Mutating a minibinder against a DUF488 protein from Aquisalimonas

The binder covers a patch of loops and short helical stretches on its target, a DUF488 domain-containing protein from Aquisalimonas. The patch is rich in arginine and lysine, with a short nonpolar run of alanine, proline and valine among them. All structures and binding effects described here are predicted by computation, not measured in a laboratory.

Target sequence: MQRLVTIGYERATMEAFLQALQVAGIDVLVDVRQAPVSRRAGFSRRQLADALAASGIEYRHEGALGAPKPIRDAVKAGGDYATFFQAYEAHLATRSDRVDGLVSDLADSSVALMCYERDVAICHRGTVAREIGRRTGLEPVHLQP

Starting binder, 63 residues: QNIDPDLLDMTEYAVEQMEKRGIPYDVSSVYDFIKDNIEDDEEMDEDFDDILDRAIKYQLKNQ

Predicted complex (target, then binder):
């Protein structure tokens, strides 16, 4: 049975991050950051793709599933997370074809959705996972390496 | 030898965005701007789109 997981790299070492993906049997990591870059050493897209490839895991960036800048800016300006997730759900509804692609991947691959935050409850990746779960019947597992 | 691979990835991403938007740029200028304007704290994962917006404004000013 294929698996759907989520994972964030906040406060994780690359070693712990990769080990969590390997234990979960992940075939492809889908990066849902809008900008696939980080000051955390090794977590920008090229460095991350190389590390994943060494572990037999495919890397793909889906920036269209990232949280748009205006929504992120509103939270930084003092907005609450409930408003953020309401706006993100509306954004995700306009990206149904991208979600269908991930559903299709799950026919023969185990998928991890990745962004920064350790706590999935404050990250848009949880919203993506929930929507995929609704379409597939899979229950997402939220990793914390 | 002193090249930070993450700064190179950031520069590549910024250049991709500038190309998509038709913004003229100089690659070494973009790299230097990002290097000089990104936060030093590795535990602070600054919103890169804020830095990108500032880099774009800098490139347009230097036309």
């Amino acid at each position: 049975m294929q698996r759907l997981v989520t994972i964030g790299y906040e406060r994780a070492t690359m070693e712990a991050f990769l080990q969590a993906l390997q234990v979960a049997g992940i075939d492809v990591l889908v990066d849902v950051r809008q900008a696939p870059v980080s000051r955390r050493a090794g977590f920008s897209r090229r460095q991350l793709a190389d590390a994943l490839a060494a572990s037999g895991i495919e890397y793909r960036h889906e920036g269209a599933l990232g949280a748009p800048k205006p929504i992120r800016d509103a939270v930084k300006a003092g907005g609450d997370y409930a408003t953020f997730f309401q706006a993100y759900e509306a954004h995700l509804a306009t990206r149904s074809d991208r979600v269908d692609g991930l559903v299709s991947d799950l026919a023969d691959s185990s998928v991890a959705l990745m962004c920064y935050e350790r706590d999935v409850a404050i990250c848009h990746r949880g919203t993506v996972a929930r929507e995929i779960g609704r379409r597939t019947g899979l229950e997402p597992v939220h990793l914390q390496p | 030898q002193n090249i930070d691979p993450d700064l190179l990835d950031m520069t590549e991403y910024a250049v991709e965005q500038m190309e998509k938007r038709g913004i003229p740029y100089d690659v070494s200028s973009v790299y230097d701007f990002i290097k000089d304007n990104i936060e030093d704290d590795e535990e602070m994962d600054e919103d890169f789109d804020d830095i990108l917006d500032r880099a774009i404004k800098y490139q347009l000013k230097n036309q």

Each mutant is built on the best design so far, called the parent sequence, and compared with it. Mutations are always in the binder, and target residues are labelled as such.

With Y13->Q, computed binding goes down sharply. In the first helix, Y13 lies against target A35 and P36 and hydrogen bonds to the backbone of target Q34. The mutant cannot be placed reliably, which suggests that this particular parent sequence depends on the ring.

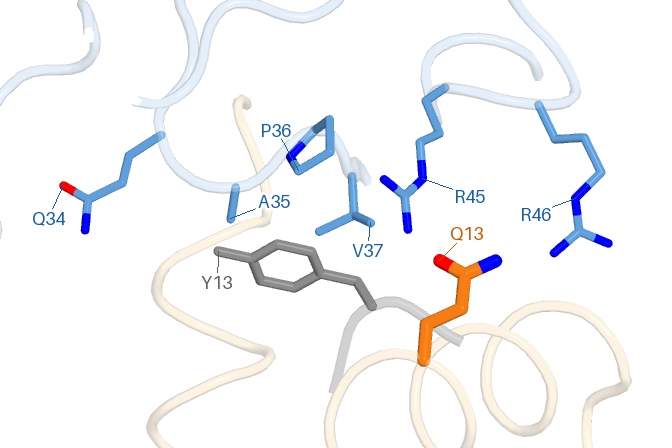
Y13->Q overlaid on the parent pose near target Q34, A35 and P36, with the old side chain gray, the new one orange and target residues blue. Dashes in these pictures mark polar contacts in a single prediction; the text follows the consensus of the predictions, so the two can differ.

E12->R + Y13->W is predicted to be deleterious. Tryptophan still covers target A35 and P36 but lacks the hydrogen bond to target Q34. Arginine forfeits the salt bridge from E12 to target R46, and the binder shifts. Either loss could be responsible.

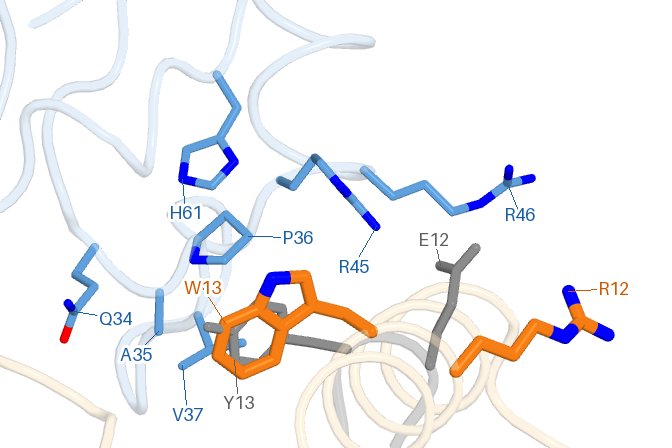
E12->R + Y13->W with target Q34, A35, P36 and R46.

E39->P increases predicted affinity and is carried forward. This loop glutamate only grazes target R39, whereas proline rests against target Y116. The binder settles into a new pose in which D9 gains a salt bridge and a hydrogen bond to target R45. Proline restricts the backbone, so it may help by shaping the loop as well as by touching the ring.

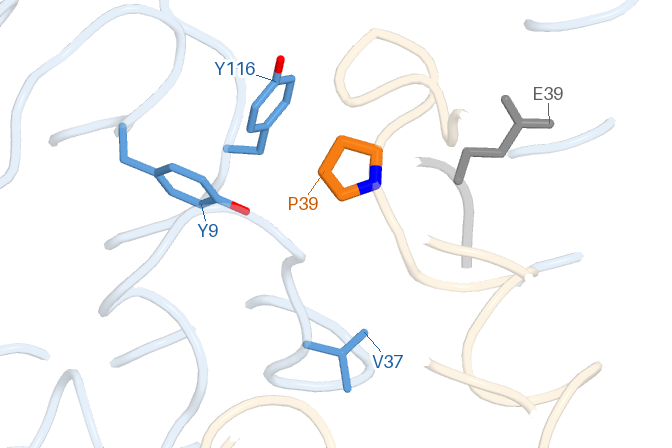
E39->P in the new pose, with the old binder overlaid, near target Y9, V37 and Y116.

D9->E + E12->K + F33->M comes out far behind in the prediction. In the parent sequence, D9 bonds to target S44, R45 and R46, E12 pairs with target R46, and F33 touches target A35. No dependable pose emerges. Lysine beside an arginine is a plausible liability, but the three effects cannot be separated.

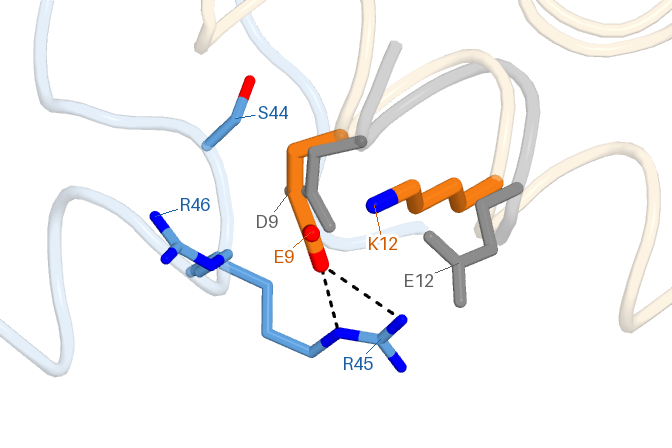
The D9->E and E12->K mutations beside target S44, R45 and R46.

Predicted affinity is lower for F48->W. In the fourth helix, F48 leans on target R39, while the larger indole lies on target A35 and V37. The pose moves and D9 loses its bonds to target R45, a cost the new contacts apparently do not repay.

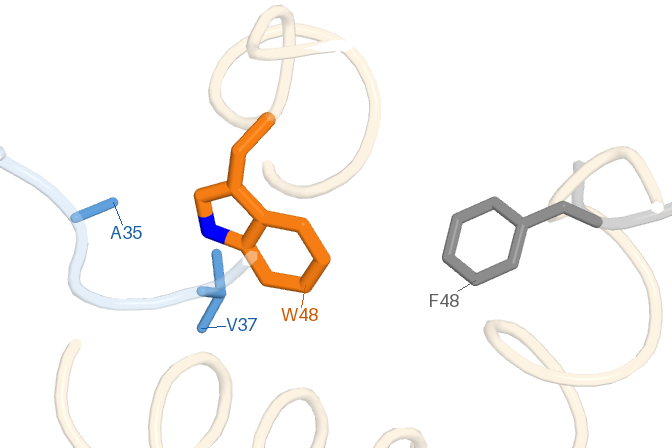
F48->W in the new pose, with the old binder overlaid, near target A35 and V37.

Computed binding goes down with P39->R + E42->S. E42, in the third helix, hydrogen bonds to target Y9, S38 and the backbone of R39, and also touches target R40 and Y116. The short serine holds none of these contacts. Arginine gives up the contact of proline with target Y116, and the pose shifts.

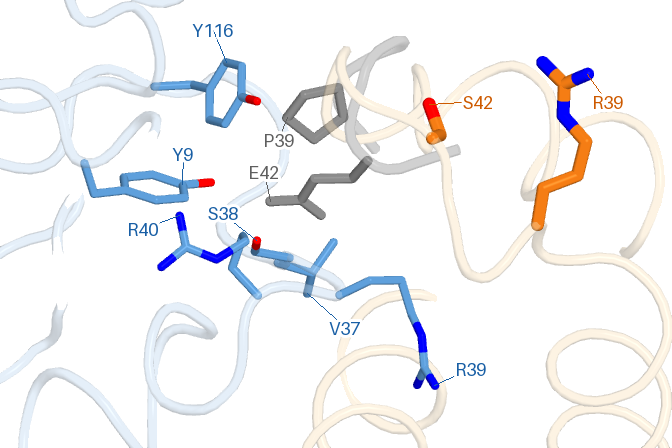
P39->R + E42->S with target Y9, S38, R39, R40 and Y116.

S28->D + P39->E + E42->I decreases predicted affinity. Position 28 makes no lasting contact either way. The restored E39 forms a backbone hydrogen bond to target R39, but isoleucine cannot supply the side-chain hydrogen bonds of E42. Because P39 is also removed, the cost cannot be assigned to position 42 alone.

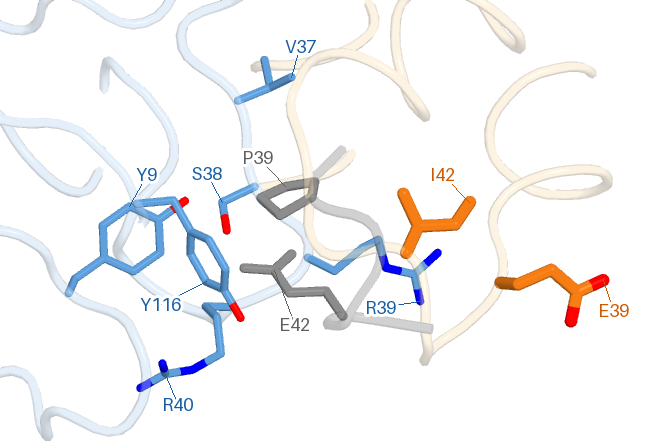
The P39->E and E42->I mutations near target Y9, S38, R39 and Y116.

D6->T + Y13->Q is predicted to be beneficial and becomes the parent sequence. Threonine trades contacts with target S44 and Q47 for ones with target R39 and A41. Glutamine leaves the contacts of the ring with target A35, P36 and H61 and hydrogen bonds to target R45, which D9 releases. Binder Q17 now touches target P36. The same Y13->Q was very costly in the starting design, so its effect seems to depend on T6, P39 or both.

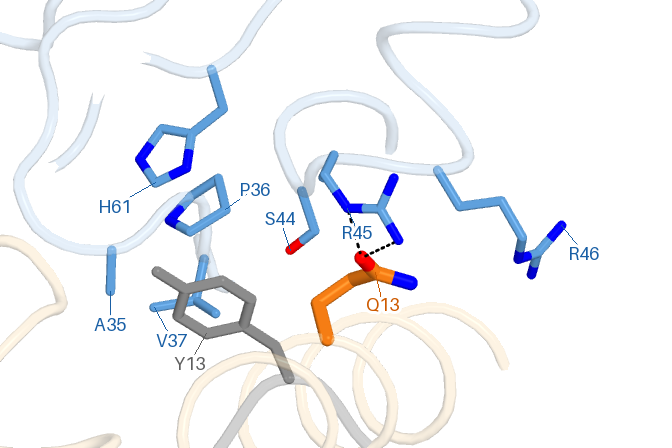
The Y13->Q mutation among target A35, P36, R45 and H61.

Predicted affinity drops steeply for Q13->S + N37->D. Serine is probably too short to reach target R45 as glutamine does, and aspartate puts a charge where N37, in the second helix, meets the nonpolar target A35. The modelled complex is too uncertain to show which matters more.

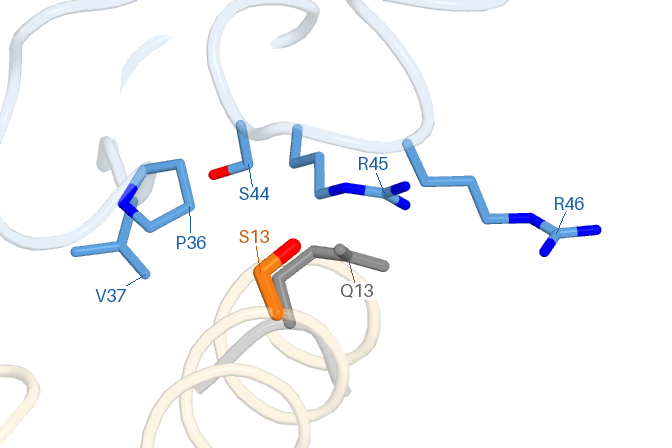
The Q13->S mutation near target P36, S44 and R45.

I38->L is predicted to be neutral, and the parent sequence is kept. Both loop side chains touch target V37, and leucine adds target S38. Gains around D9 come with losses at E42 and D45, so the site appears to accept either aliphatic shape.

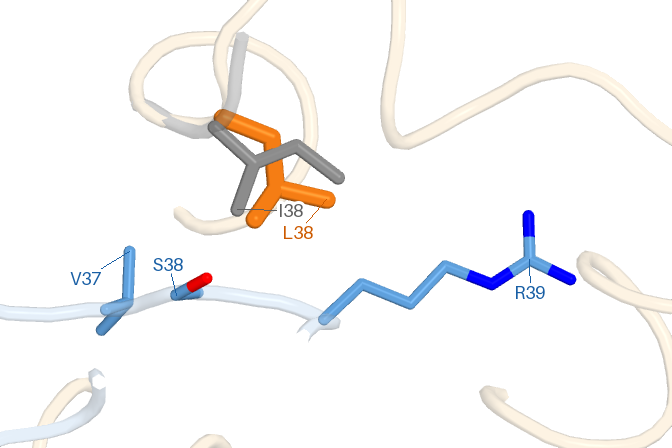
I38->L beside target V37, S38 and R39.

L7->Q + F48->L is predicted to be strongly deleterious. L7 brushes target R39 and F48 rests against it, but the mutant has no trustworthy placement. Losing a hydrophobic side chain and an aromatic ring together may disturb the interface or the binder's own core.

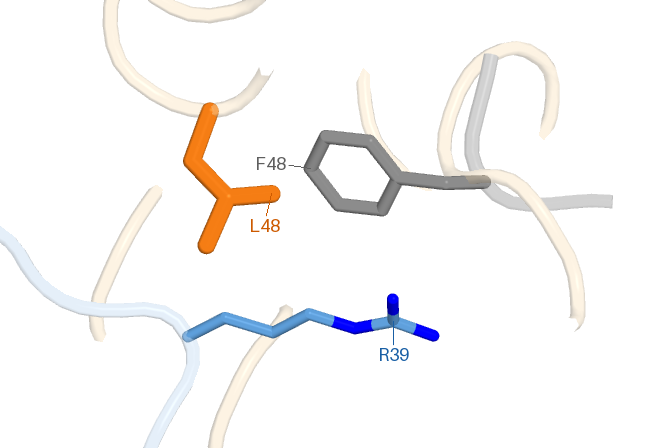
The F48->L mutation overlaid on the parent pose, with target R39.

For L7->G alone, computed binding falls a long way, and the pose is uncertain. The light contact of L7 with target R39 does not explain so large an effect. Glycine favors helices poorly and has no side chain, so leucine probably supports the binder's fold.

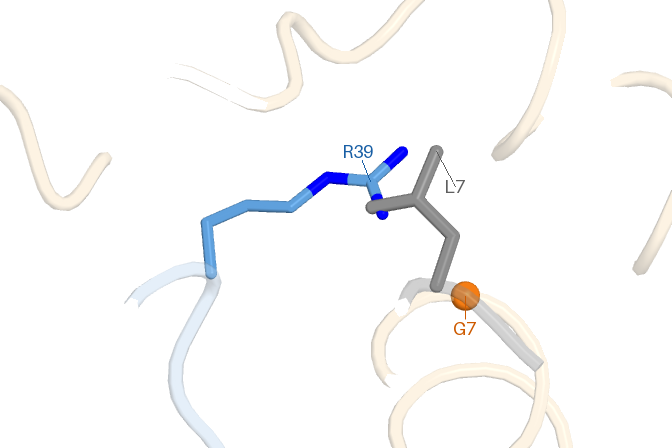
L7->G next to target R39.

Q13->R + N37->L + D45->G comes out far behind in the prediction. It places a positive charge where Q13 bonds to target R45, changes the neighbor of target A35, and removes the salt bridge from binder D45 to target R39. Repulsion and a lost ion pair are likely contributors, though no reliable pose supports either.

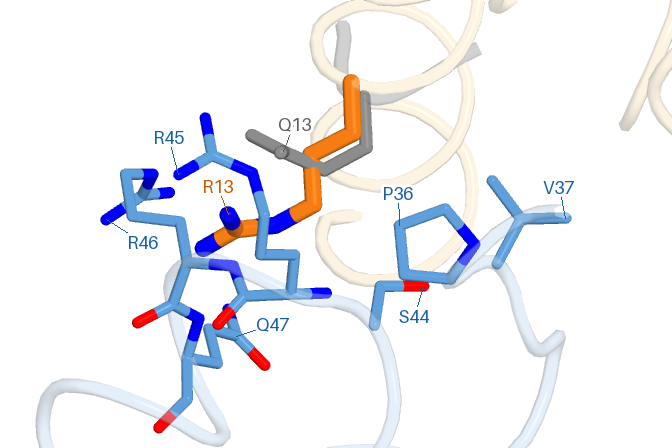
The Q13->R mutation overlaid on the parent pose near target S44, R45 and R46.

Predicted affinity is much lower with M10->I + E16->R + D45->Q. The flexible M10 lies along target V37, S38 and R39, where branched isoleucine may fit poorly. The other mutations remove the acids paired with target R45 and R39, reversing one charge. The mutant finds no convincing binding mode.

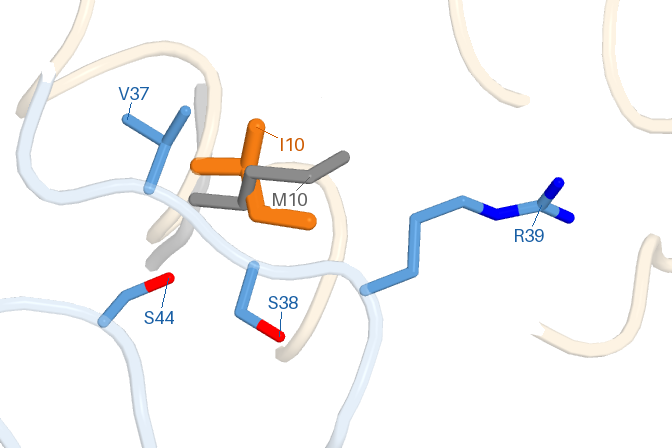
The M10->I mutation against target V37, S38 and R39.

E16->D + E42->R decreases predicted affinity. The shorter D16 keeps the salt bridge to target R45. Arginine, however, loses the hydrogen bond network of E42 and brings a like charge close to target R39, making position 42 the likelier cause.

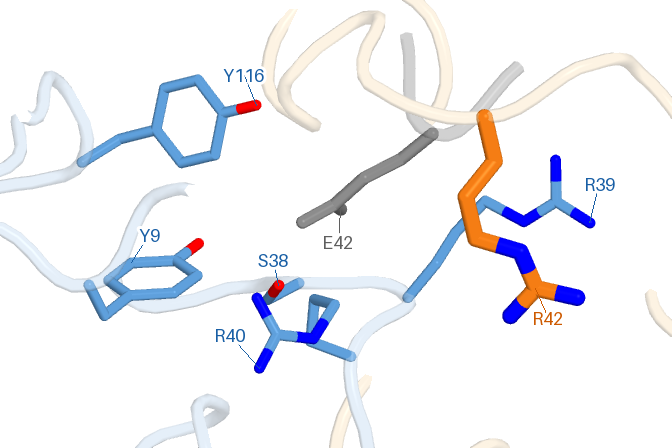
The E42->R mutation near target Y9, S38, R39 and R40.

R21->E + Y31->F + Q59->Y comes out ahead in the prediction and is retained. E21, in the first helix, loses the hydrogen bond from R21 to the backbone of target Q34, and positions 31 and 59 make no steady contact before or after. Elsewhere, Q13 and Q17 gain hydrogen bonds to target R45. A more negative binder may suit this basic surface, but the mutated residues' own contacts do not explain the gain.

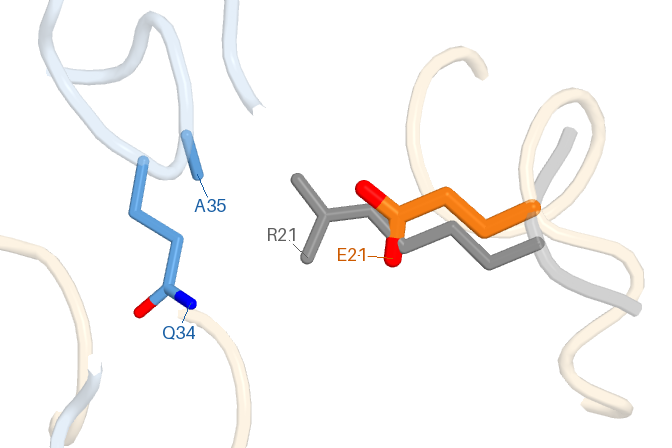
The R21->E mutation beside target Q34 and A35.

With N37->S + D41->I, computed binding goes down. Serine only skims target A35, which asparagine rests against. Isoleucine loses the hydrogen bond and most of the contact between D41 and target Y116. Removing an acid from beside target E10 apparently does not compensate.

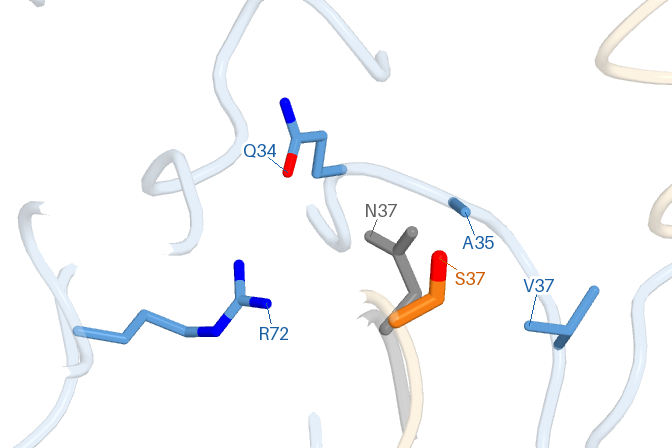
The N37->S mutation near target Q34, A35 and V37.

The best design overall carries D6->T + Y13->Q + R21->E + Y31->F + E39->P + Q59->Y. Its modelled interface is confident, and its predicted affinity is far higher than that of the starting binder.

Final binder: QNIDPTLLDMTEQAVEQMEKEGIPYDVSSVFDFIKDNIPDDEEMDEDFDDILDRAIKYYLKNQ

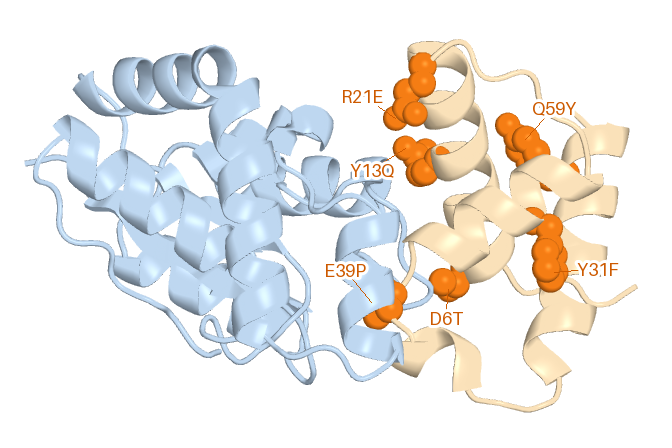
The final complex, with the target pale blue, the binder pale orange and side chains that differ from the start as orange spheres.

The predictions favor a binder that meets this basic surface with acids and hydrogen bonding groups. E42 links target Y9, S38 and R39, while E12 pairs with target R46, D45 with target R39, D36 with target K69 and D40 with target K76. Q13 and Q17 hydrogen bond to target R45, although glutamine at 13 is favored only in the design that also has T6 and P39. Target Y116 is served by proline at 39 and a hydrogen bond from D41.

Close packing completes the modelled interface: M10 and F48 against target R39, F33 and N37 against target A35, and isoleucine or leucine at 38 against target V37. The predictions argue against glycine in place of L7 and tryptophan at 48. They also disfavor replacing E42 or putting positive charges at 12, 13, 16 or 42, though that evidence comes from combined mutations.